Side-chain changes in a nanobody modelled against a RelE/ParE family toxin

The target was a type II toxin-antitoxin system RelE/ParE family toxin from Nostoc sp.

Target sequence: MRLVFLELAVSDLASIRDYIGNANPSAAREVATRLQQIIKKLLVMPNIGKPGRVFGTRELVTPPIGKTVYVVVYGVQDTHLEILRILPGMRDIDRILDEADIDQE

Starting nanobody, numbered sequentially rather than by an antibody scheme: DVQLVESGGGLVQPGGSLRLSCAASGRTLSHYDLGWFRQAPGKAREFVVAISYSGSTKDAVSLEGRFTISRDNAKNTVYLQINSLRPEDTAVYYCASGVLLSDDDDYSIDDFDYWGQGTLVTVSS

Structure prediction before any mutation:
Amino acid sequence: MRLVFLELAVSDLASIRDYIGNANPSAAREVATRLQQIIKKLLVMPNIGKPGRVFGTRELVTPPIGKTVYVVVYGVQDTHLEILRILPGMRDIDRILDEADIDQE
Amino acid sequence: DVQLVESGGGLVQPGGSLRLSCAASGRTLSHYDLGWFRQAPGKAREFVVAISYSGSTKDAVSLEGRFTISRDNAKNTVYLQINSLRPEDTAVYYCASGVLLSDDDDYSIDDFDYWGQGTLVTVSS
Repeated sequence: MRLVFLELAVSDLASIRDYIGNANPSAAREVATRLQQIIKKLLVMPNIGKPGRVFGTRELVTPPIGKTVYVVVYGVQDTHLEILRILPGMRDIDRILDEADIDQE
Repeated sequence: DVQLVESGGGLVQPGGSLRLSCAASGRTLSHYDLGWFRQAPGKAREFVVAISYSGSTKDAVSLEGRFTISRDNAKNTVYLQINSLRPEDTAVYYCASGVLLSDDDDYSIDDFDYWGQGTLVTVSS
């Protein structure tokens, strides 16, 4: 199965790399490495994500990478896996800490 | 989709140099990682060199610096400079674009999404 990044996903990744890399180039390399490992896992196990918000897509929420989770929006085709978006999650350490009284389950 | 067209191949003598070009249309290359592969007659396509969207480069361990990639985002073009040409460099050279998330290993065909049709380089003795 072949991997294909659509134009918006390429732009999403460039934005992520630039945002992190401006403050911490080594952190940007770590995020890129972790994302590659996760996306390679999707090639082997395309069903580990959940059905996506857009019909015909799936979404995988990554484990935390640094302070941030990422949502990989992808589609499974006959001959390839399409990466449509790579979006930073809305969750960060500060938000998690501000939610100290939320249900801990 | 992205269309990639290689040019600049031809017949060269050993010890010579050659510069290959790869022009893109359909999409801008500025956010893509770019690479060159080659395929000699009867052999598998092999990684030569890549350049990240930010300008970092990686070359195949076995080729020891004779191959230099560069990019010109304003012209939507990637280049391969081949120096000190040897008969074993005879191959069809392919440019490719994709998203390369790690630089730990040599890249493979599966790391790239879009491919040109190739340009032939022949190094004759």

All structures and outcomes were obtained by computation, not by experiment.

Round 1. Y53S/S102G changed the binder's Tyr53 in CDR2, which lay against target Arg17, and Ser102 in CDR3, which made a backbone hydrogen bond to target Gln36. Against the target, this form was predicted to perform worse than the starting design, which remained the current lead. No reliable pose emerged. Losing the aromatic ring may have mattered, but the two changes could not be separated.

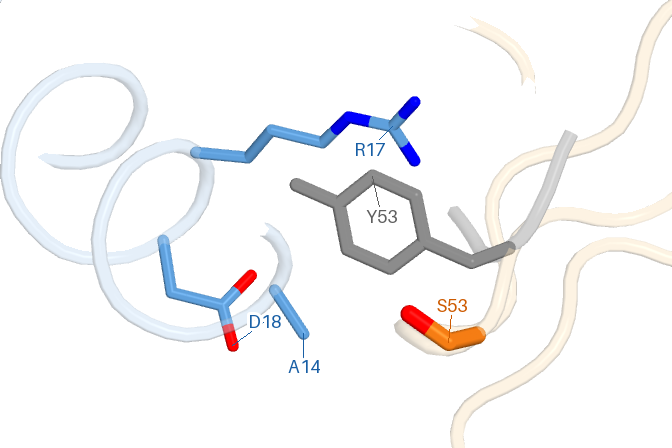
Y53S near target Ala14, Arg17 and Asp18, with the old side chain in gray, the new one in orange and target residues in blue. Here and below, any dashes link polar atoms that lie close in one sampled model; the description keeps to bonds found in a majority of the models.

Round 2. R27M/Y53S combined the same serine with replacement of Arg27 in CDR1, which packed against target Glu7 and formed a salt bridge with it. One would expect this variant to bind more weakly than the current lead, and it was not retained. Its placement was again uncertain. Methionine cannot form a salt bridge, although the shared Y53S was an equally plausible cause.

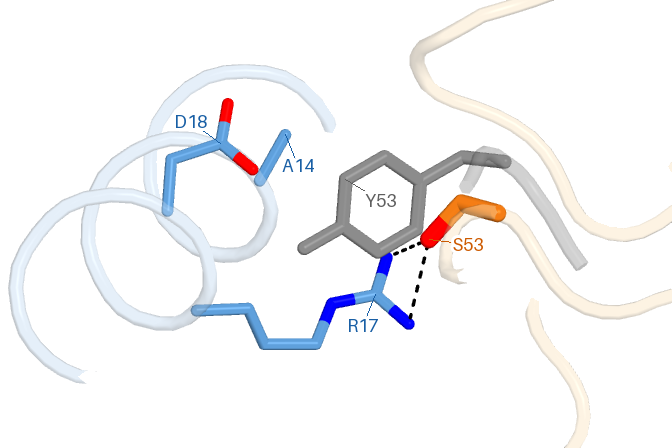
Y53S beside target Ala14, Arg17 and Asp18.

Round 3. D104L replaced a CDR3 aspartate that only grazed target Thr33. Predicted affinity turned out essentially unchanged, and the current lead stood. The leucine found no stable contact, suggesting that this position was too peripheral for its charge or hydrophobicity to matter.

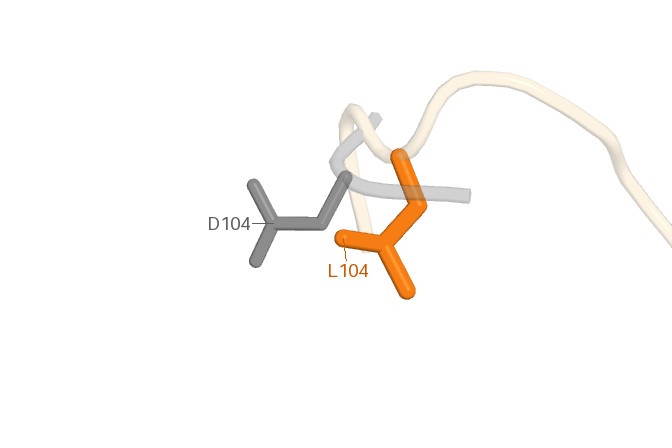
D104L, with the old binder superimposed on the new pose and no target residue close enough to draw.

Round 4. V99L/S102L changed CDR3 at Val99, which rested on target Phe5 and Val10, and at Ser102, the partner of target Gln36. Following these changes, the binder was expected to bind about as tightly as the current lead, which was kept. Leu99 additionally reached target Leu13, while Leu102 had no lasting contact. Binder Arg27 gained a hydrogen bond to the target's Phe5 backbone, and binder His31 met target Val10. These gains may have offset the lost bond to Gln36, or neither may have mattered much.

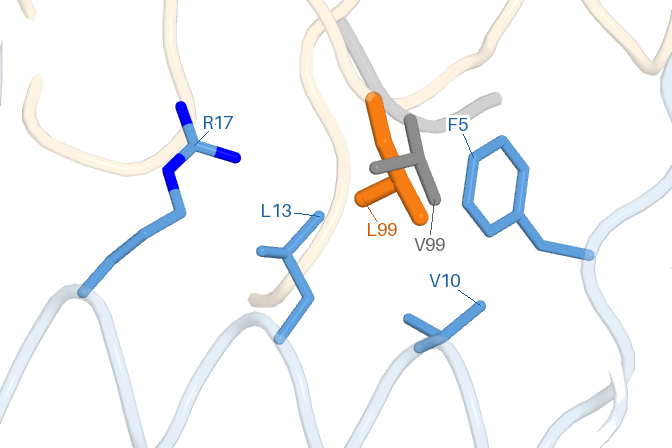
V99L among target Phe5, Val10, Leu13 and Arg17.

Round 5. L101Q/D113R altered two CDR3 residues: Leu101, which lay against target Gln36, and Asp113, which contacted target Val4 and hydrogen-bonded to the Phe5 backbone in the same strand. The variant was predicted to perform worse than the current lead and was set aside. Without a dependable pose, the loss could not be assigned to either the more polar glutamine or the reversed charge.

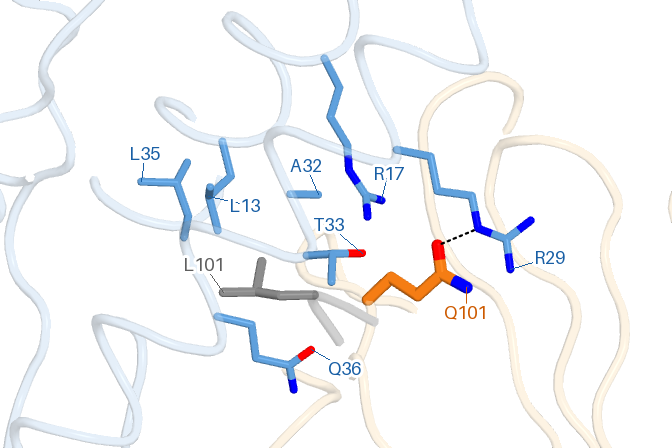
L101Q with surrounding target residues, including Leu13, Arg17, Ala32 and Gln36.

Round 6. Y53S/L101M removed the binder's ring next to target Arg17 and exchanged its leucine next to target Gln36 for methionine. Weaker binding would be expected than for the current lead, which stayed in place. The pose was unresolved. Since methionine preserves hydrophobic character, suspicion again fell on Y53S, although that change had not been tested alone.

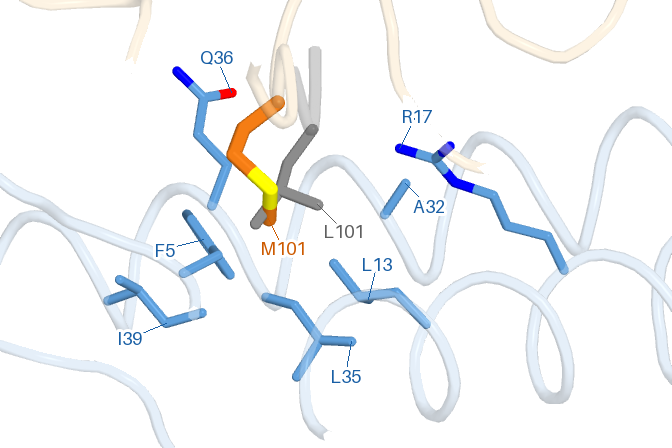
L101M with surrounding target residues, including Phe5, Leu13, Gln36 and Ile39.

Round 7. L101Y/S102R put larger side chains at the two CDR3 positions that contacted target Gln36. Computed affinity was about the same as that of the current lead, and neither change was kept. The variant could not be placed with confidence, so this was weak evidence that the site accommodated the extra bulk.

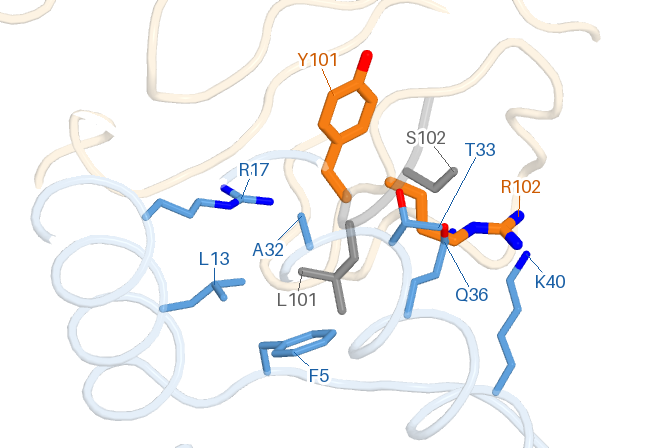
L101Y/S102R superimposed on the earlier design's pose, near target Phe5, Arg17, Gln36 and Lys40.

Round 8. H31K replaced the CDR1 histidine that lay against Ala14 in a target helix. Following this change, the binder was predicted to bind more tightly, and it became the current lead. Lys31 kept the Ala14 contact while the pose shifted: binder Ser102 gained a backbone hydrogen bond to target Lys40, and binder Arg27 stopped packing against target Glu7. The long, flexible lysine may have allowed better seating, but the contacts did not clearly explain the gain.

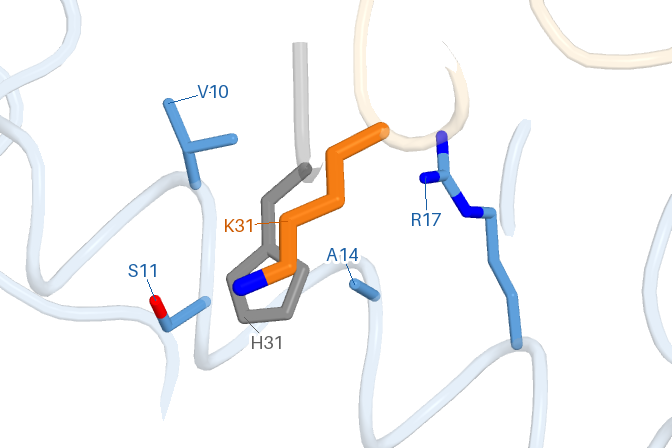
H31K beside target Val10, Ser11, Ala14 and Arg17.

Round 9. Y53W/D113Q changed the binder's Tyr53, still against target Arg17, and Asp113, now only brushing target Phe5. This form was predicted to perform far better than the current lead and replaced it. Trp53 spread across target Arg17, Ala28, Arg29 and Ala32, while Gln113 packed against target Val4 and Phe5 and hydrogen-bonded to the Phe5 backbone. Binder Arg27 regained its packing with target Glu7, and Ser102 lost its bond to target Lys40. The broad indole probably suited the surface formed by alanines and arginine stems, and the longer, neutral glutamine may have reached the strand more easily. Their separate shares were unknown.

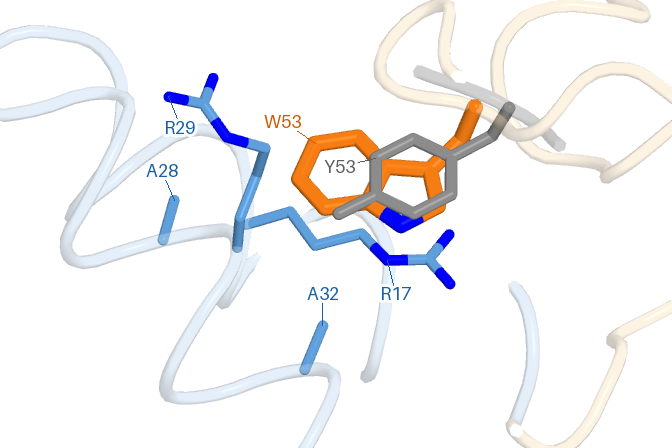
Y53W against target Arg17, Ala28, Arg29 and Ala32.

Round 10. S30R/S102G changed Ser30 in CDR1, which had no consistent contact, and Ser102, now only skimming target Gln36 and Lys40. One would expect this variant to bind more tightly than the current lead, and both changes were carried forward. Arg30 formed a salt bridge with target Asp18, whereas Gly102 remained as marginal as the serine. The charge pair was the more evident explanation, though added loop flexibility could also have contributed.

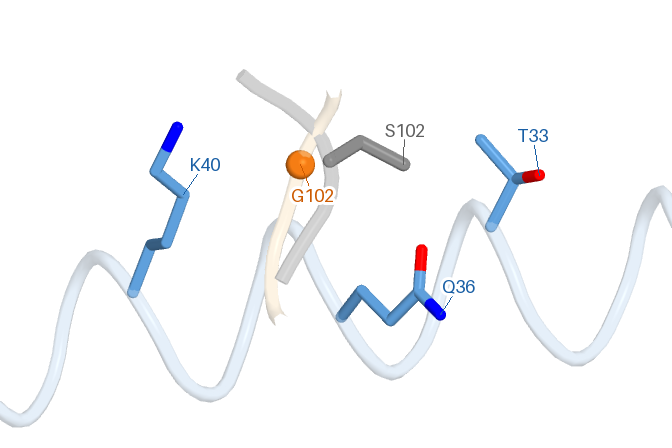
S102G near target Thr33, Gln36 and Lys40.

Round 11. V99M/L101Q changed the binder's Val99, resting on target Phe5, and Leu101, which by now packed against target Leu3, Phe5, Gln36, Ile39 and Lys40. Predicted affinity turned out far lower, and the current lead was retained. In a shifted pose, Met99 reached target Phe5, Val10 and Leu13, and Gln101 instead hydrogen-bonded to target Thr33. Binder Leu100 packed against target Phe5, Gln36 and Lys40 but lost its backbone bond to Gln36, and binder Gln113 lost its Val4 contact and strand hydrogen bond. The new packing apparently did not compensate for this rearrangement.

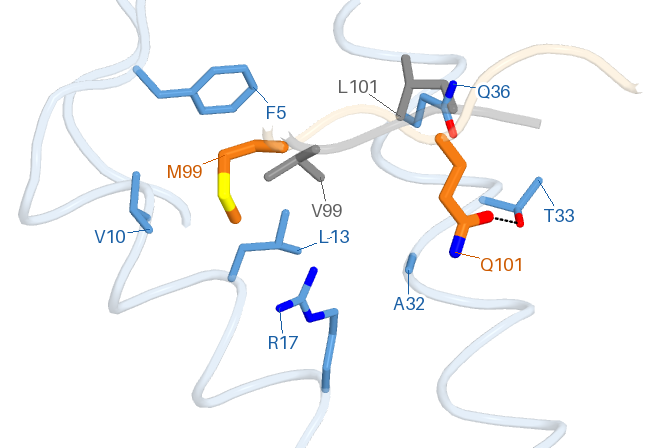
V99M/L101Q near target Phe5, Val10, Leu13, Thr33 and Gln36, with the old binder superimposed on the new pose.

Round 12. V99M/G102Q enlarged the binder's Val99, beside target Phe5, and Gly102, on the fringe of target Gln36 and Lys40. Following these changes, the binder was expected to bind less tightly than the current lead, and both were dropped. Met99 again extended to target Val10 and Leu13, while Gln102 only grazed Lys40. The contacts did not explain the loss, but as in round 4, longer reach from position 99 came with no net benefit.

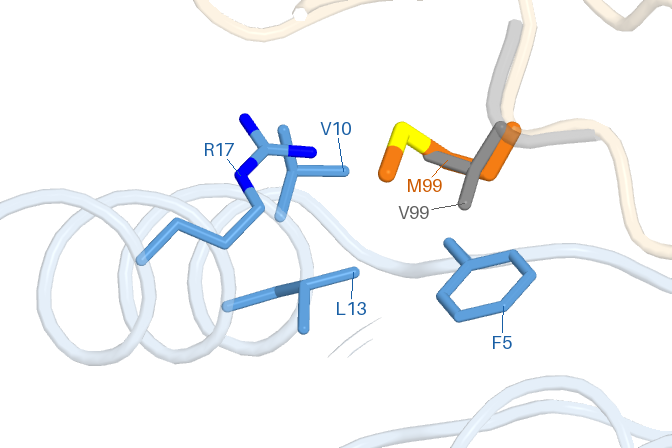
V99M among target Phe5, Val10, Leu13 and Arg17.

Round 13. S54Y replaced a CDR2 serine that lay against target Arg29. This form was predicted to perform on a par with the current lead and was not adopted. Tyr54 contacted the same arginine and gained no other partner, so its ring probably covered little additional useful surface.

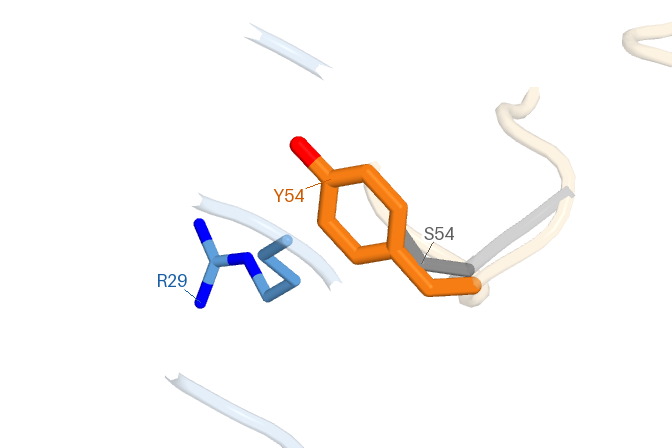
S54Y beside target Arg29.

Round 14. L101Q/G102Q changed the binder's Leu101, seated between the target's Leu3 and Phe5 and its helix carrying Ile39, together with the marginal Gly102. One would expect this variant to bind about as tightly as the current lead, which was kept. Gln101 retained packing with target Gln36 and Lys40 only, and Gln102 brushed target Thr33. Losing the hydrophobic contacts was therefore not always costly, perhaps because glutamine could still occupy part of the site.

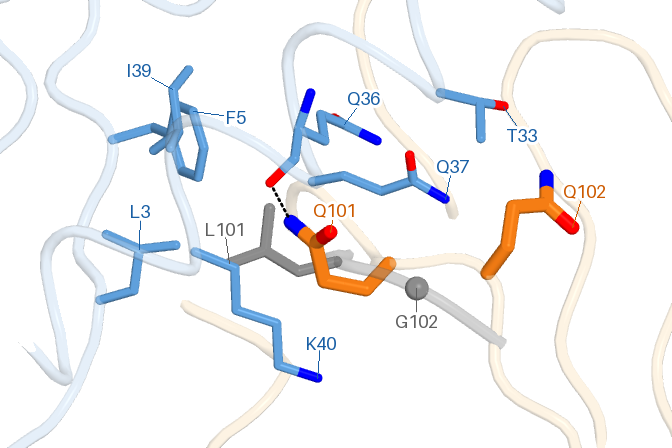
L101Q/G102Q with nearby target residues, including Leu3, Phe5, Gln36, Ile39 and Lys40.

Round 15. D33N/L101Q neutralized Asp33 in CDR1, which had no regular target contact, and again replaced the extensively packed Leu101. Computed affinity turned out far lower, leaving the current lead in place. Asn33 also lacked a stable contact, and Gln101 made backbone hydrogen bonds with target Gln36 and Lys40. Binder Val99 gained target Val10, and Leu100 gained target Leu3 and Phe5 but lost its bond to Gln36. Binder Arg27 lost its salt bridge, and Gln113 its contact with target Val4. Taken with rounds 11 and 14, this suggested that L101Q was costly when accompanied by wider rearrangement, though an indirect effect of D33N remained possible.

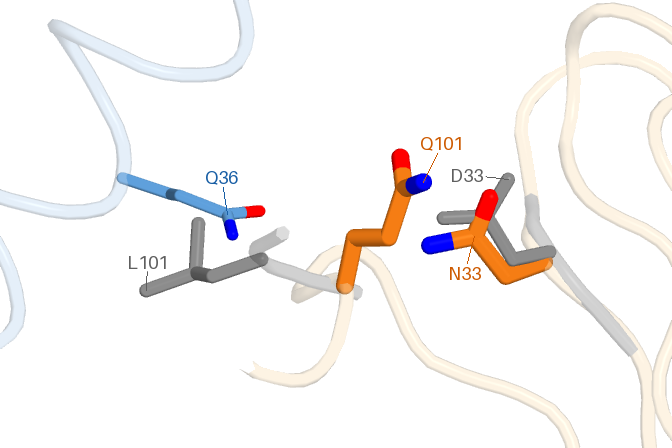
D33N/L101Q with target Gln36, the old binder being superimposed on the new pose.

Round 16. Y32V/L100H changed Tyr32 in CDR1, which packed against target Val10, and Leu100 in CDR3, which made a backbone hydrogen bond to target Gln36. Following these changes, the binder was predicted to bind far less tightly than the current lead, and they were discarded. No trustworthy pose was obtained. Either the lost ring or a disturbed CDR3 conformation could have been responsible.

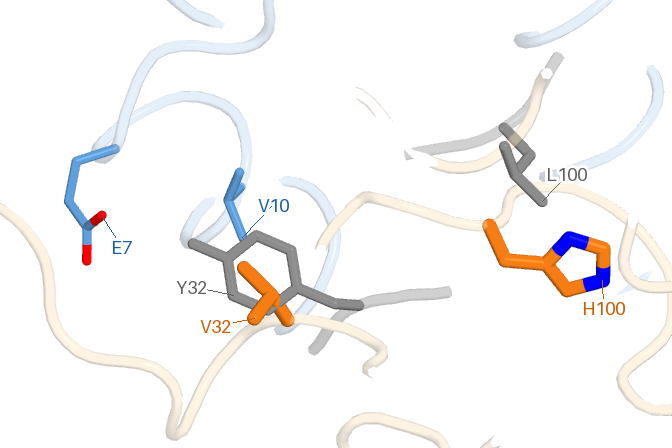
Y32V/L100H, shown with target Glu7 and Val10.

Round 17. W53F reduced the CDR2 ring that covered target Arg17, Ala28, Arg29 and Ala32. This form was predicted to perform far worse than the current lead and was not kept. Phe53 reached only Arg17, and the pose shifted. Binder Lys31 moved from target Val10 and Ser11 to Ser15 and Asp18, binder Tyr32 gained target Ala14, and binder Ser54 left target Arg29. This single change isolated the value of tryptophan, probably because a smaller ring could not span the patch.

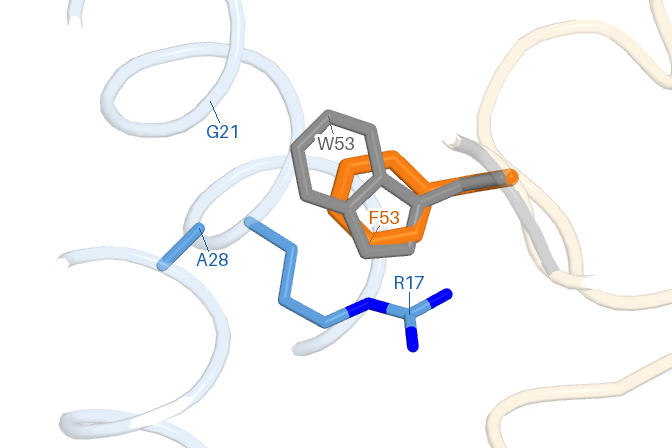
W53F near target Arg17, Gly21 and Ala28, with the old binder superimposed on the new pose.

Round 18. L100Y/Y114F changed CDR3 at Leu100, backbone-bonded to target Gln36, and at Tyr114, in slight contact with target Glu7. One would expect far weaker binding than for the current lead, which was retained. In a displaced pose, Tyr100 only brushed target Arg17, while Phe114 packed against target Glu7 and Val10. Binder Lys31 moved as in round 17, Trp53 lost target Arg29, and binder Asp1 approached the like-charged target Glu7. As in round 16, a ring at position 100 may have unsettled the loop, but neither round isolated it.

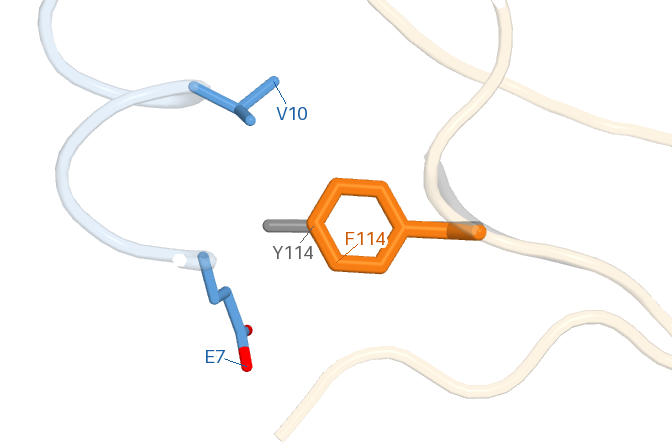
Y114F beside target Glu7 and Val10, with the old binder superimposed on the new pose.

The best design was that of round 10, carrying S30R/H31K/Y53W/S102G/D113Q. Its interface was modelled with confidence, and it was predicted to bind far more tightly than the starting nanobody.

Final sequence: DVQLVESGGGLVQPGGSLRLSCAASGRTLRKYDLGWFRQAPGKAREFVVAISWSGSTKDAVSLEGRFTISRDNAKNTVYLQINSLRPEDTAVYYCASGVLLGDDDDYSIDDFQYWGQGTLVTVSS

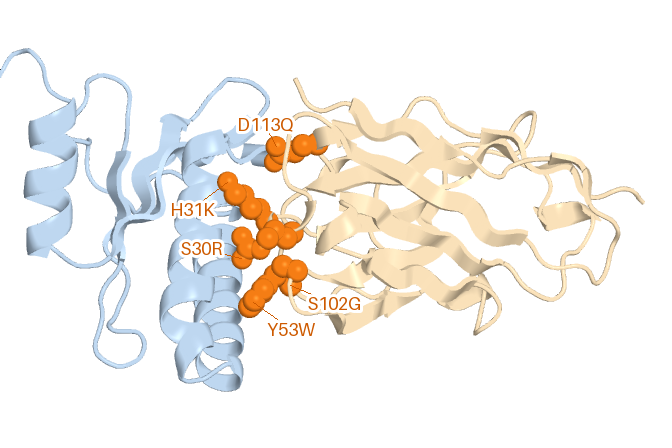
The whole final complex, with the target in pale blue, the binder in pale orange and side chains that differ from the start as orange spheres.

For this target, the predictions most clearly favored tryptophan at binder position 53, covering target Arg17, Ala28, Arg29 and Ala32. In CDR1 they favored lysine at position 31, which in the best design lay against target Val10 and Ala14 and hydrogen-bonded to Ser11 and Arg17. With less direct evidence, they supported arginines at binder positions 27 and 30, opposite target Glu7 and Asp18, and Tyr32 against target Val10. In CDR3, the preferred arrangement placed a compact valine at 99 against target Phe5, leucine at 100 with its backbone bonded to target Gln36, leucine at 101 against target Leu3, Phe5 and Ile39, and glutamine at 113 along the target strand.

The predictions argued against smaller side chains at binder position 53 and, from paired changes only, against methionine at 99 or rings at 100. Glutamine at 101 was tolerated in just one combination, and added bulk at 54, 102 or 104 showed no advantage. Additional contacts were not in themselves favored, particularly when they came at the expense of the existing packing and backbone hydrogen bonds.